Reading a binder interface residue by residue: a minibinder against a CRISPR-associated protein from Natronomonas

The target was a CRISPR-associated protein from Natronomonas, possibly one domain of it, and the binder was a single chain of 88 residues.

Target sequence: MATIWLTIASPTTEAVVNPLLAACDDHFVPDEIHLLTNPGLDHVTPTLVSLLEDVVATYDTTATVDTHRLEAETDYGAIASFFVDSIATGTTDDTVAIDITPGRKFMSAIAFQAGLKHGADHVFYLHLQSTAYGRCYPDIPRTNVDLVDFTEVV

Starting binder sequence: SKEKLEKIGKEILAKIEKALAGAREALKAGKISEAEYQRRKAIAEKTYETMKKHPEGLESLLNSLKQAKNPKQFFLYLQLFIVQKENN

The predicted pose of the binder on its target:
């Protein structure tokens, strides 16, 4: 039984890391992380992997972090396949969460649709008030942060 | 103000010193490896350099460090600060 976190690489490091920190703080601690990347982000990807591993490690869990590299940022079909295949590969005993916070708008739209259509257990979005932009999660007052789960809203 | 930033900076430095003292004790107790101890020292050294270049980030860093629940999380928050400021 695995708790699986699907996320998207971004040069804005806090956008990738803050949703995971918020989820772990709410006792959702994944042991399996899949990071969608593209060629334009090769220079930051090793740092993102290391940070994601470190976040989970502070909650007494060791997570595997696997990268899935697109050939092009706009390969819309490959983006959809990443999310759909990851949801479908999970067993009924696995928990699959999608974080749509980081990445390009079209990637988040594809992830959202795939998650709701194919039955991801959670579709997370970290809402920050504009005054919290550019800050790491623990420095943000809880009243300024909302980890929204779209499976519970729509 | 300059006085406020100096006070915040001194508080951060004091917290880092305390965390490194704890890491030295953990090393002696066999709870962390020599490699992990050296990693934490390197993170602390890089944090000092980053603080000098980015005084605008000191208040945010201090607030994060106050919320660290354990030593691993403390050094994670230092790493996040370093990476965020290096990408900006």

The starting design sat on the target mainly through its fourth helix, with help from helix 3 and the loop between them. In the middle of helix 4, the binder's Leu76, Leu80 and Val83 packed against a largely greasy strip of the target that included Val17, Leu51 and Val55. At one edge, binder residues Ser60 and Asn63 hydrogen-bonded to the target's Asp139, while Gln67 and Tyr77 packed on its Pro138. At the other, Lys69 formed a salt bridge with the target's Asp25. Asp54, next to the greasy strip, had no charged partner.

Structures and outcomes alike come from a computer model; they are likely, but nobody has tested them at the bench. Each mutant below was compared with the baseline, meaning the best design so far. Q79R means that glutamine 79 of the binder became arginine.

The first mutant carried Q79R, in helix 4. Carrying Q79R, the binder was predicted to attach to the target more firmly, and it became the baseline. Gln79 had only packed on the target's Leu51. Arg79 kept that contact, added packing and a hydrogen bond at Ser50, and formed a salt bridge with Asp54. The binder's Lys69 lost its salt bridge with Asp25, yet the exchange still came out ahead, probably because a positive charge suits the acidic Asp54.

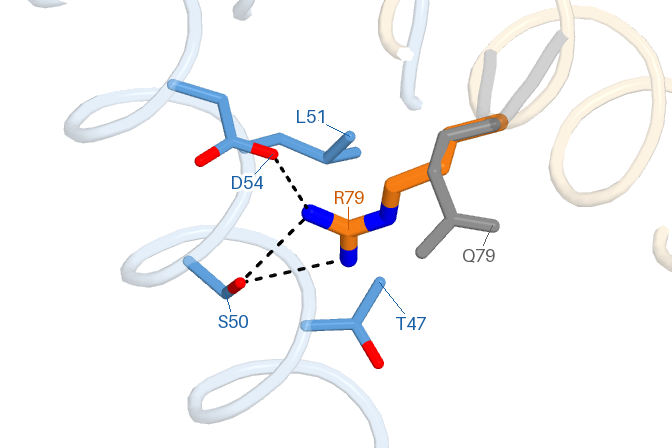
Close-up of Q79R, with the old side chain in gray, the new one in orange and the target's Thr47, Ser50, Leu51 and Asp54 in blue. Throughout, dashed lines are the polar contacts of just the one model drawn; the discussion ignores those that don't recur across predictions.

The next mutant paired Q67K in helix 3 with L76D in helix 4. It was this pair that was being evaluated, and the result was predicted to be a far looser binder of the target than the baseline, which stayed in place. Gln67 had packed on Pro138 and hydrogen-bonded to its backbone; Leu76 had packed on Asp54, Val55 and Thr58. The model could not place the mutant reliably, so its new contacts cannot be read. A likely contributor is the negative charge that L76D brought close to the target's Asp54, but the pair was not separated.

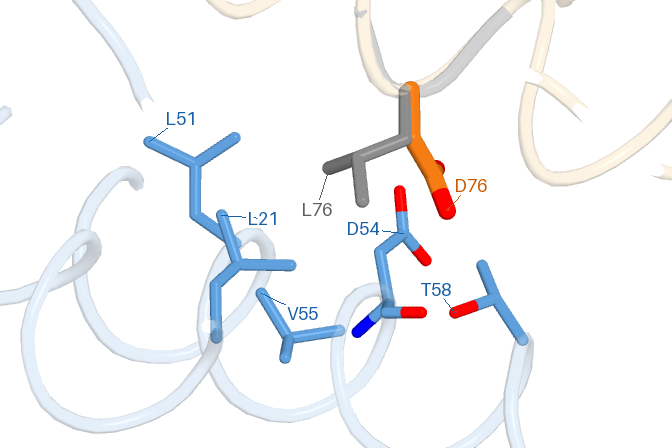
Close-up of L76D, laid onto the earlier design's pose, with the target's Leu21, Leu51, Asp54, Val55 and Thr58.

Q73M and L80N, both in helix 4, came together. Given these mutations, the mutant was expected to fall short of the baseline in binding the target, and it was dropped. Met73 kept the packing of Gln73 on Thr58 and added Tyr59. Asn80, however, gave up Leu80's packing on Val17 and Leu51 and touched Cys136 instead. Elsewhere, Lys72 gained a salt bridge with the target's Asp60, and Asn87 lost a hydrogen bond to the backbone of Pro11. A polar side chain in a greasy patch may account for part of the loss.

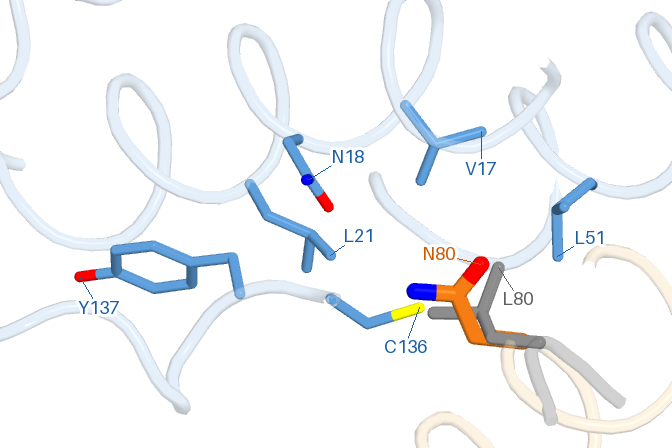
Close-up of L80N, with the target's Val17, Asn18, Leu21, Leu51, Cys136 and Tyr137.

R40V in helix 2 was tried with Q84H in helix 4. With the earlier design as the baseline, the pair was predicted to raise affinity for the target, and both mutations were carried forward. Residue 40 had no steady target contact before or after. His84 kept Gln84's hydrogen bond to the backbone of Gly134 and its packing on Cys136, exchanging contact with Glu14 for contact with Gly134. The binder's Lys69 regained its salt bridge with Asp25, and Asn70 its hydrogen bond to the backbone of Thr58. These gains fit the result, though neither mutation can be given the credit alone.

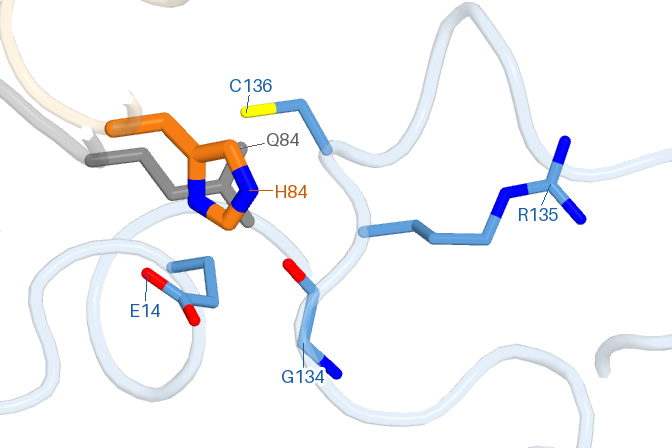
Close-up of Q84H, with the target's Glu14, Gly134, Arg135 and Cys136.

Then came E6S in helix 1 with Q73L in helix 4. The way I see it, the pair was a predicted loss for binding, and the baseline stood. Residue 6 made no steady contact in either version. Gln73 had packed on Thr58 and hydrogen-bonded to Tyr59; Leu73 kept only the packing, as its side chain cannot hydrogen-bond. Gln67 and Asn70 also lost hydrogen bonds to the target's backbone, while Ser64 gained one and Lys72 gained a salt bridge with Asp60. The lost polar contacts probably mattered more than the new ones.

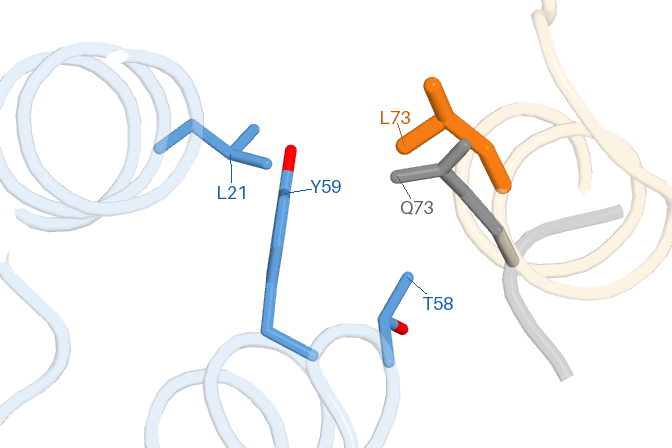
Close-up of Q73L, with the target's Leu21, Thr58 and Tyr59.

R39F in helix 2 and R79V in helix 4 were tested next. Carrying both, the binder was predicted to attach to the target far less firmly, so neither was kept. In the baseline, Arg39 and Arg79 both formed salt bridges with the target's Asp54, and Arg79 also held Ser50. Phe39 made no steady contact, and Val79 retained only a marginal touch on Leu51. Removing both positive charges facing Asp54 is the likely reason, although the share of each is unknown.

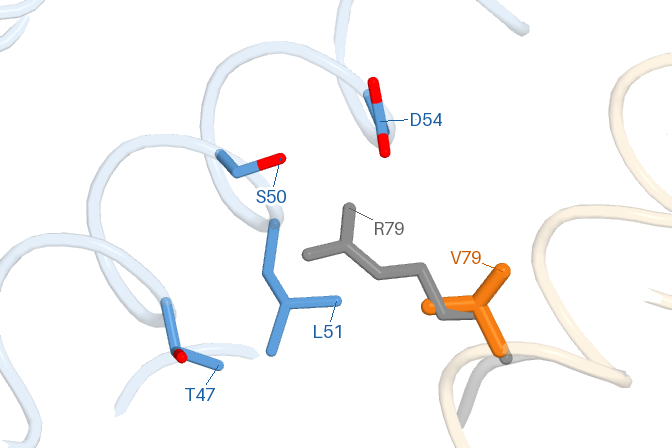
Close-up of R79V, with the target's Thr47, Ser50, Leu51 and Asp54.

S60A in helix 3 was joined by K69L in the loop. It was this pair that was being evaluated, and the result was predicted to be a looser binder of the target than the baseline, which remained. Ala60 still packed on Asp139 but lost the hydrogen bond Ser60 had made there. Leu69 lost Lys69's salt bridge with Asp25. Both replacements removed a polar or charged partner from an acidic target residue, which probably hurt.

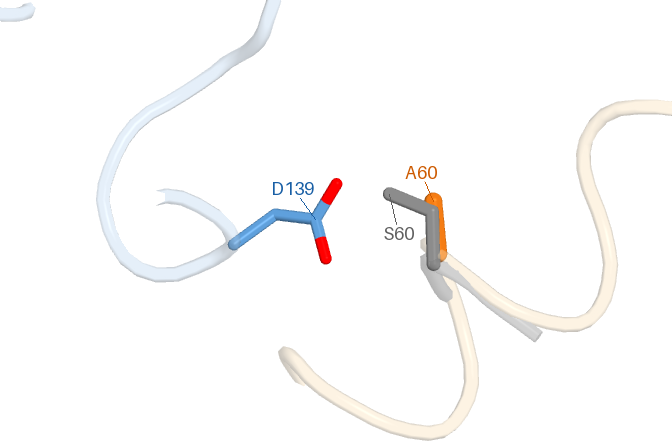
Close-up of S60A, with the target's Asp139.

I16L in helix 1 and L62E in helix 3 changed two residues with no steady target contact. Given these mutations, the mutant was expected to surpass the baseline in binding the target, and it became the new baseline. The contacts do not explain why: neither new side chain reached the target, and Gln67 even lost its hydrogen bond to the backbone of Pro138.

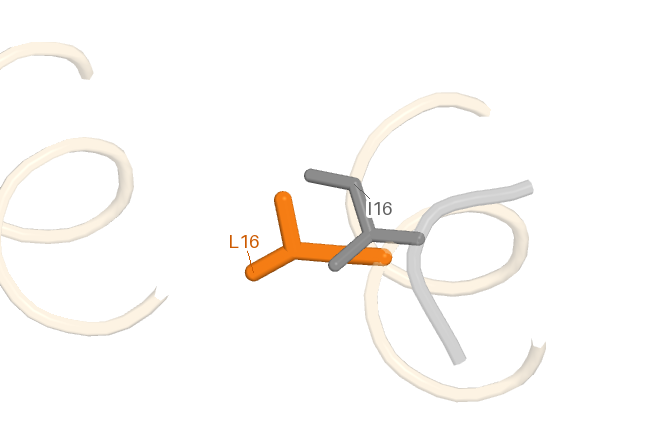
Close-up of I16L, with no target residue close enough to be drawn.

L80V and V83L reshaped the greasy face of helix 4. With the previous design as the baseline, the pair was predicted to lower affinity for the target sharply, and it was set aside. Leu80 had packed on Leu51 and Pro138; the shorter Val80 made no steady contact. Leu83 kept Thr47 and Leu51 but lost Thr13. Gln67 regained its hydrogen bond to the backbone of Pro138, evidently too little to compensate. The lost packing is the likely cause.

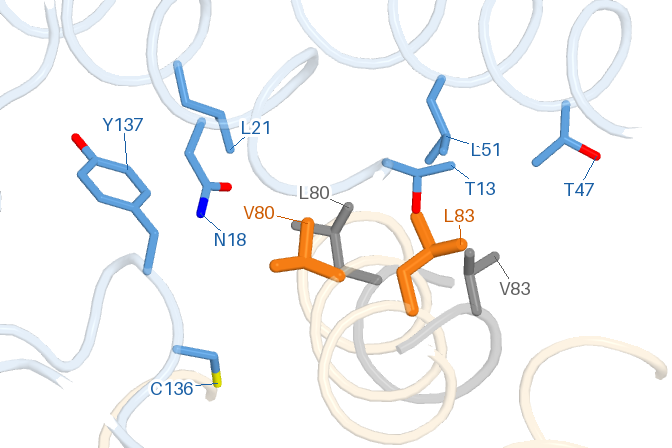
Close-up of V83L and L80V, with the target's Thr13, Asn18, Leu21, Thr47, Leu51, Cys136 and Tyr137.

M51V in helix 2 and H54Y in the following loop also lay away from the target. The way I see it, the pair was a large predicted loss for binding, and the baseline was unchanged. Neither position made a steady contact before or after. Ser64 lost its packing on Pro138 and Lys72 gained a salt bridge with Asp60, which does not account for so large a drop.

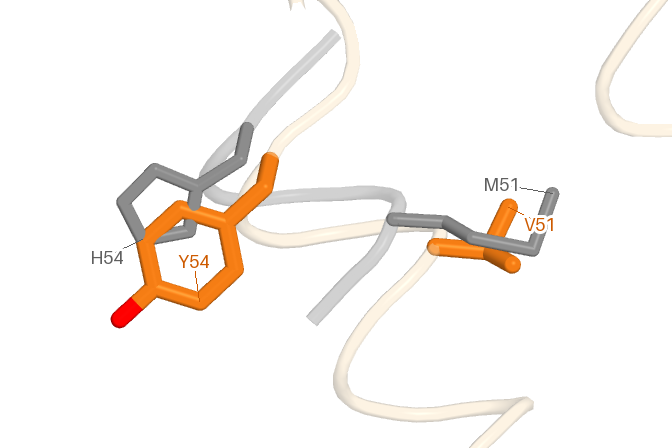
Close-up of M51V and H54Y, with no target residue close enough to be drawn.

Q73D and Y77T, both in helix 4, followed. Carrying them, the binder was predicted to attach to the target far less firmly, and they were not kept. Asp73 still packed on Thr58, but Thr77 hardly reached Pro138, where Tyr77 had packed. Ser64 and Gln67 lost their packing on Pro138 too, and Asn63 lost its hydrogen bond to Asp139. Loss of the large aromatic ring probably weakened this edge.

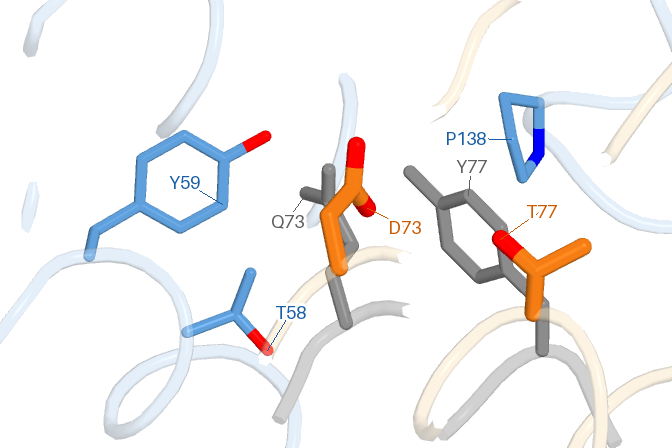
Close-up of Q73D and Y77T, with the target's Thr58, Tyr59 and Pro138.

K2P, near the start of helix 1, was tried alone. It was K2P that was being evaluated, and the result was predicted to be about as tight a binder of the target as the baseline, which was retained. Neither Lys2 nor Pro2 had a steady target contact, consistent with the small effect.

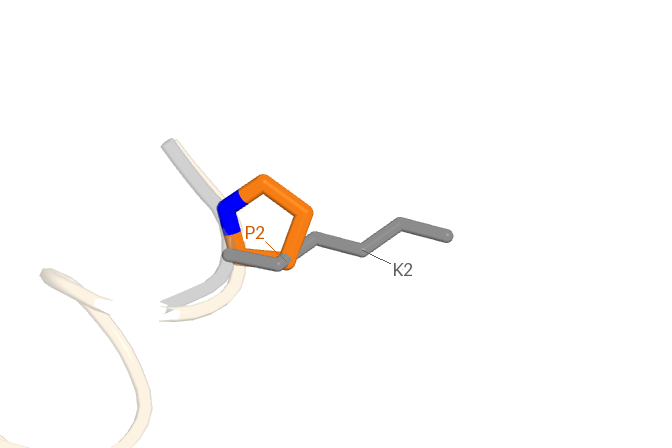
Close-up of K2P, with no target residue close enough to be drawn.

R79K and L80N altered neighbors in helix 4. Given both, the mutant was expected to fall far short of the baseline in binding the target, and it was rejected. Lys79 preserved the salt bridge with Asp54 and the hydrogen bond to Ser50, losing only some packing on Ser50. Asn80 exchanged Leu51 and Pro138 for Cys136. The loss of greasy contact at position 80 is the more visible change, though the pair was not split.

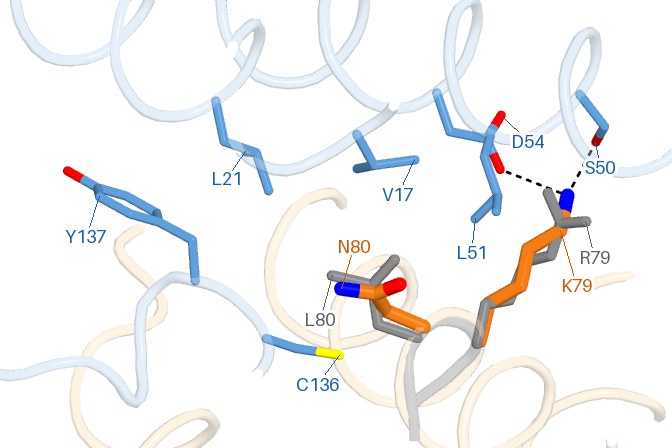
Close-up of R79K and L80N, with the target's Val17, Leu21, Ser50, Leu51, Asp54, Cys136 and Tyr137.

S64W in helix 3 and H84W in helix 4 introduced two large aromatic residues. Measured against the baseline, the pair was predicted to lower affinity for the target greatly, and it went no further. Trp64 packed on Cys136, Pro138 and Asp139, more than Ser64 had. Trp84 kept Cys136 but lost His84's hydrogen bond to the backbone of Gly134, and Gln67 lost its packing on Pro138. Bulk may have disturbed a close fit here.

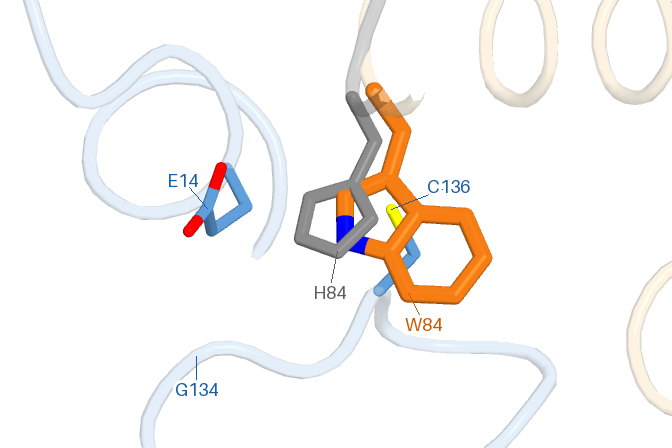
Close-up of H84W, with the target's Glu14, Gly134 and Cys136.

R39N in helix 2 was combined with S64D in helix 3. The way I see it, this was a large predicted loss for binding, and the baseline held. Asn39 lost Arg39's salt bridge with Asp54. Asp64 gained a hydrogen bond to the backbone of Asp139, but set its negative charge near that residue's own. Losing one attraction and adding a repulsion probably outweighed the new bond.

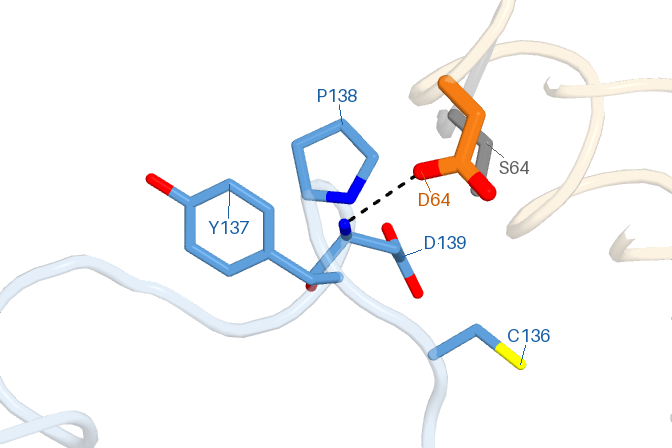
Close-up of S64D, with the target's Cys136, Tyr137, Pro138 and Asp139.

The overall best was therefore the design carrying Q79R, R40V, Q84H, I16L and L62E, predicted to bind far better than the start.

Final binder sequence: SKEKLEKIGKEILAKLEKALAGAREALKAGKISEAEYQRVKAIAEKTYETMKKHPEGLESLENSLKQAKNPKQFFLYLRLFIVHKENN

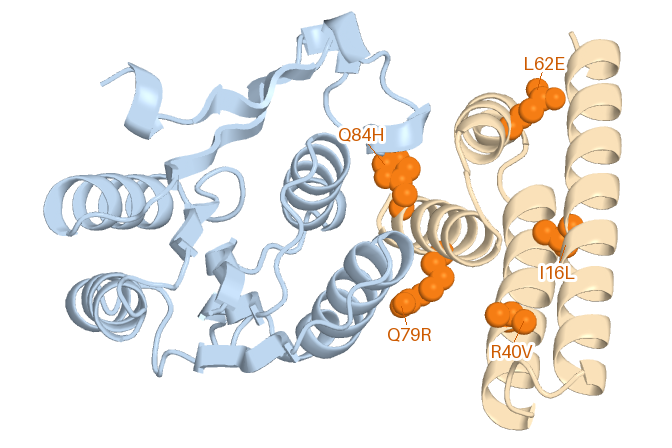
The whole final complex, with the target in pale blue, the binder in pale orange and the side chains that differ from the start as orange spheres.

What does this target want from a binder? The predictions favor a greasy stripe on helix 4: leucine at 80 above all, since both asparagine and valine there accompanied losses, with leucine at 76 and valine at 83 beside it. They favor positive charge facing Asp54. Arginine at 79 is the best supported choice, having been tested alone; arginine at 39 appears to help, though it was only ever changed alongside another residue. At the Pro138 and Asp139 edge, they favor tyrosine at 77, serine at 60 and a small, uncharged serine at 64. Glutamine suits 73, where methionine, leucine and aspartate all came with losses, and histidine suits 84, where it can hold the backbone of Gly134. Lysine at 69 may help through Asp25, but that contact came and went.

What to avoid is negative charge near Asp54 or Asp139, polar side chains in the greasy stripe, and bulk at 64 and 84. Most of these mutations were tested in pairs, so such lessons remain tentative. Residues far from the target also deserve care, because some of their changes shifted the predictions for reasons the contacts do not show.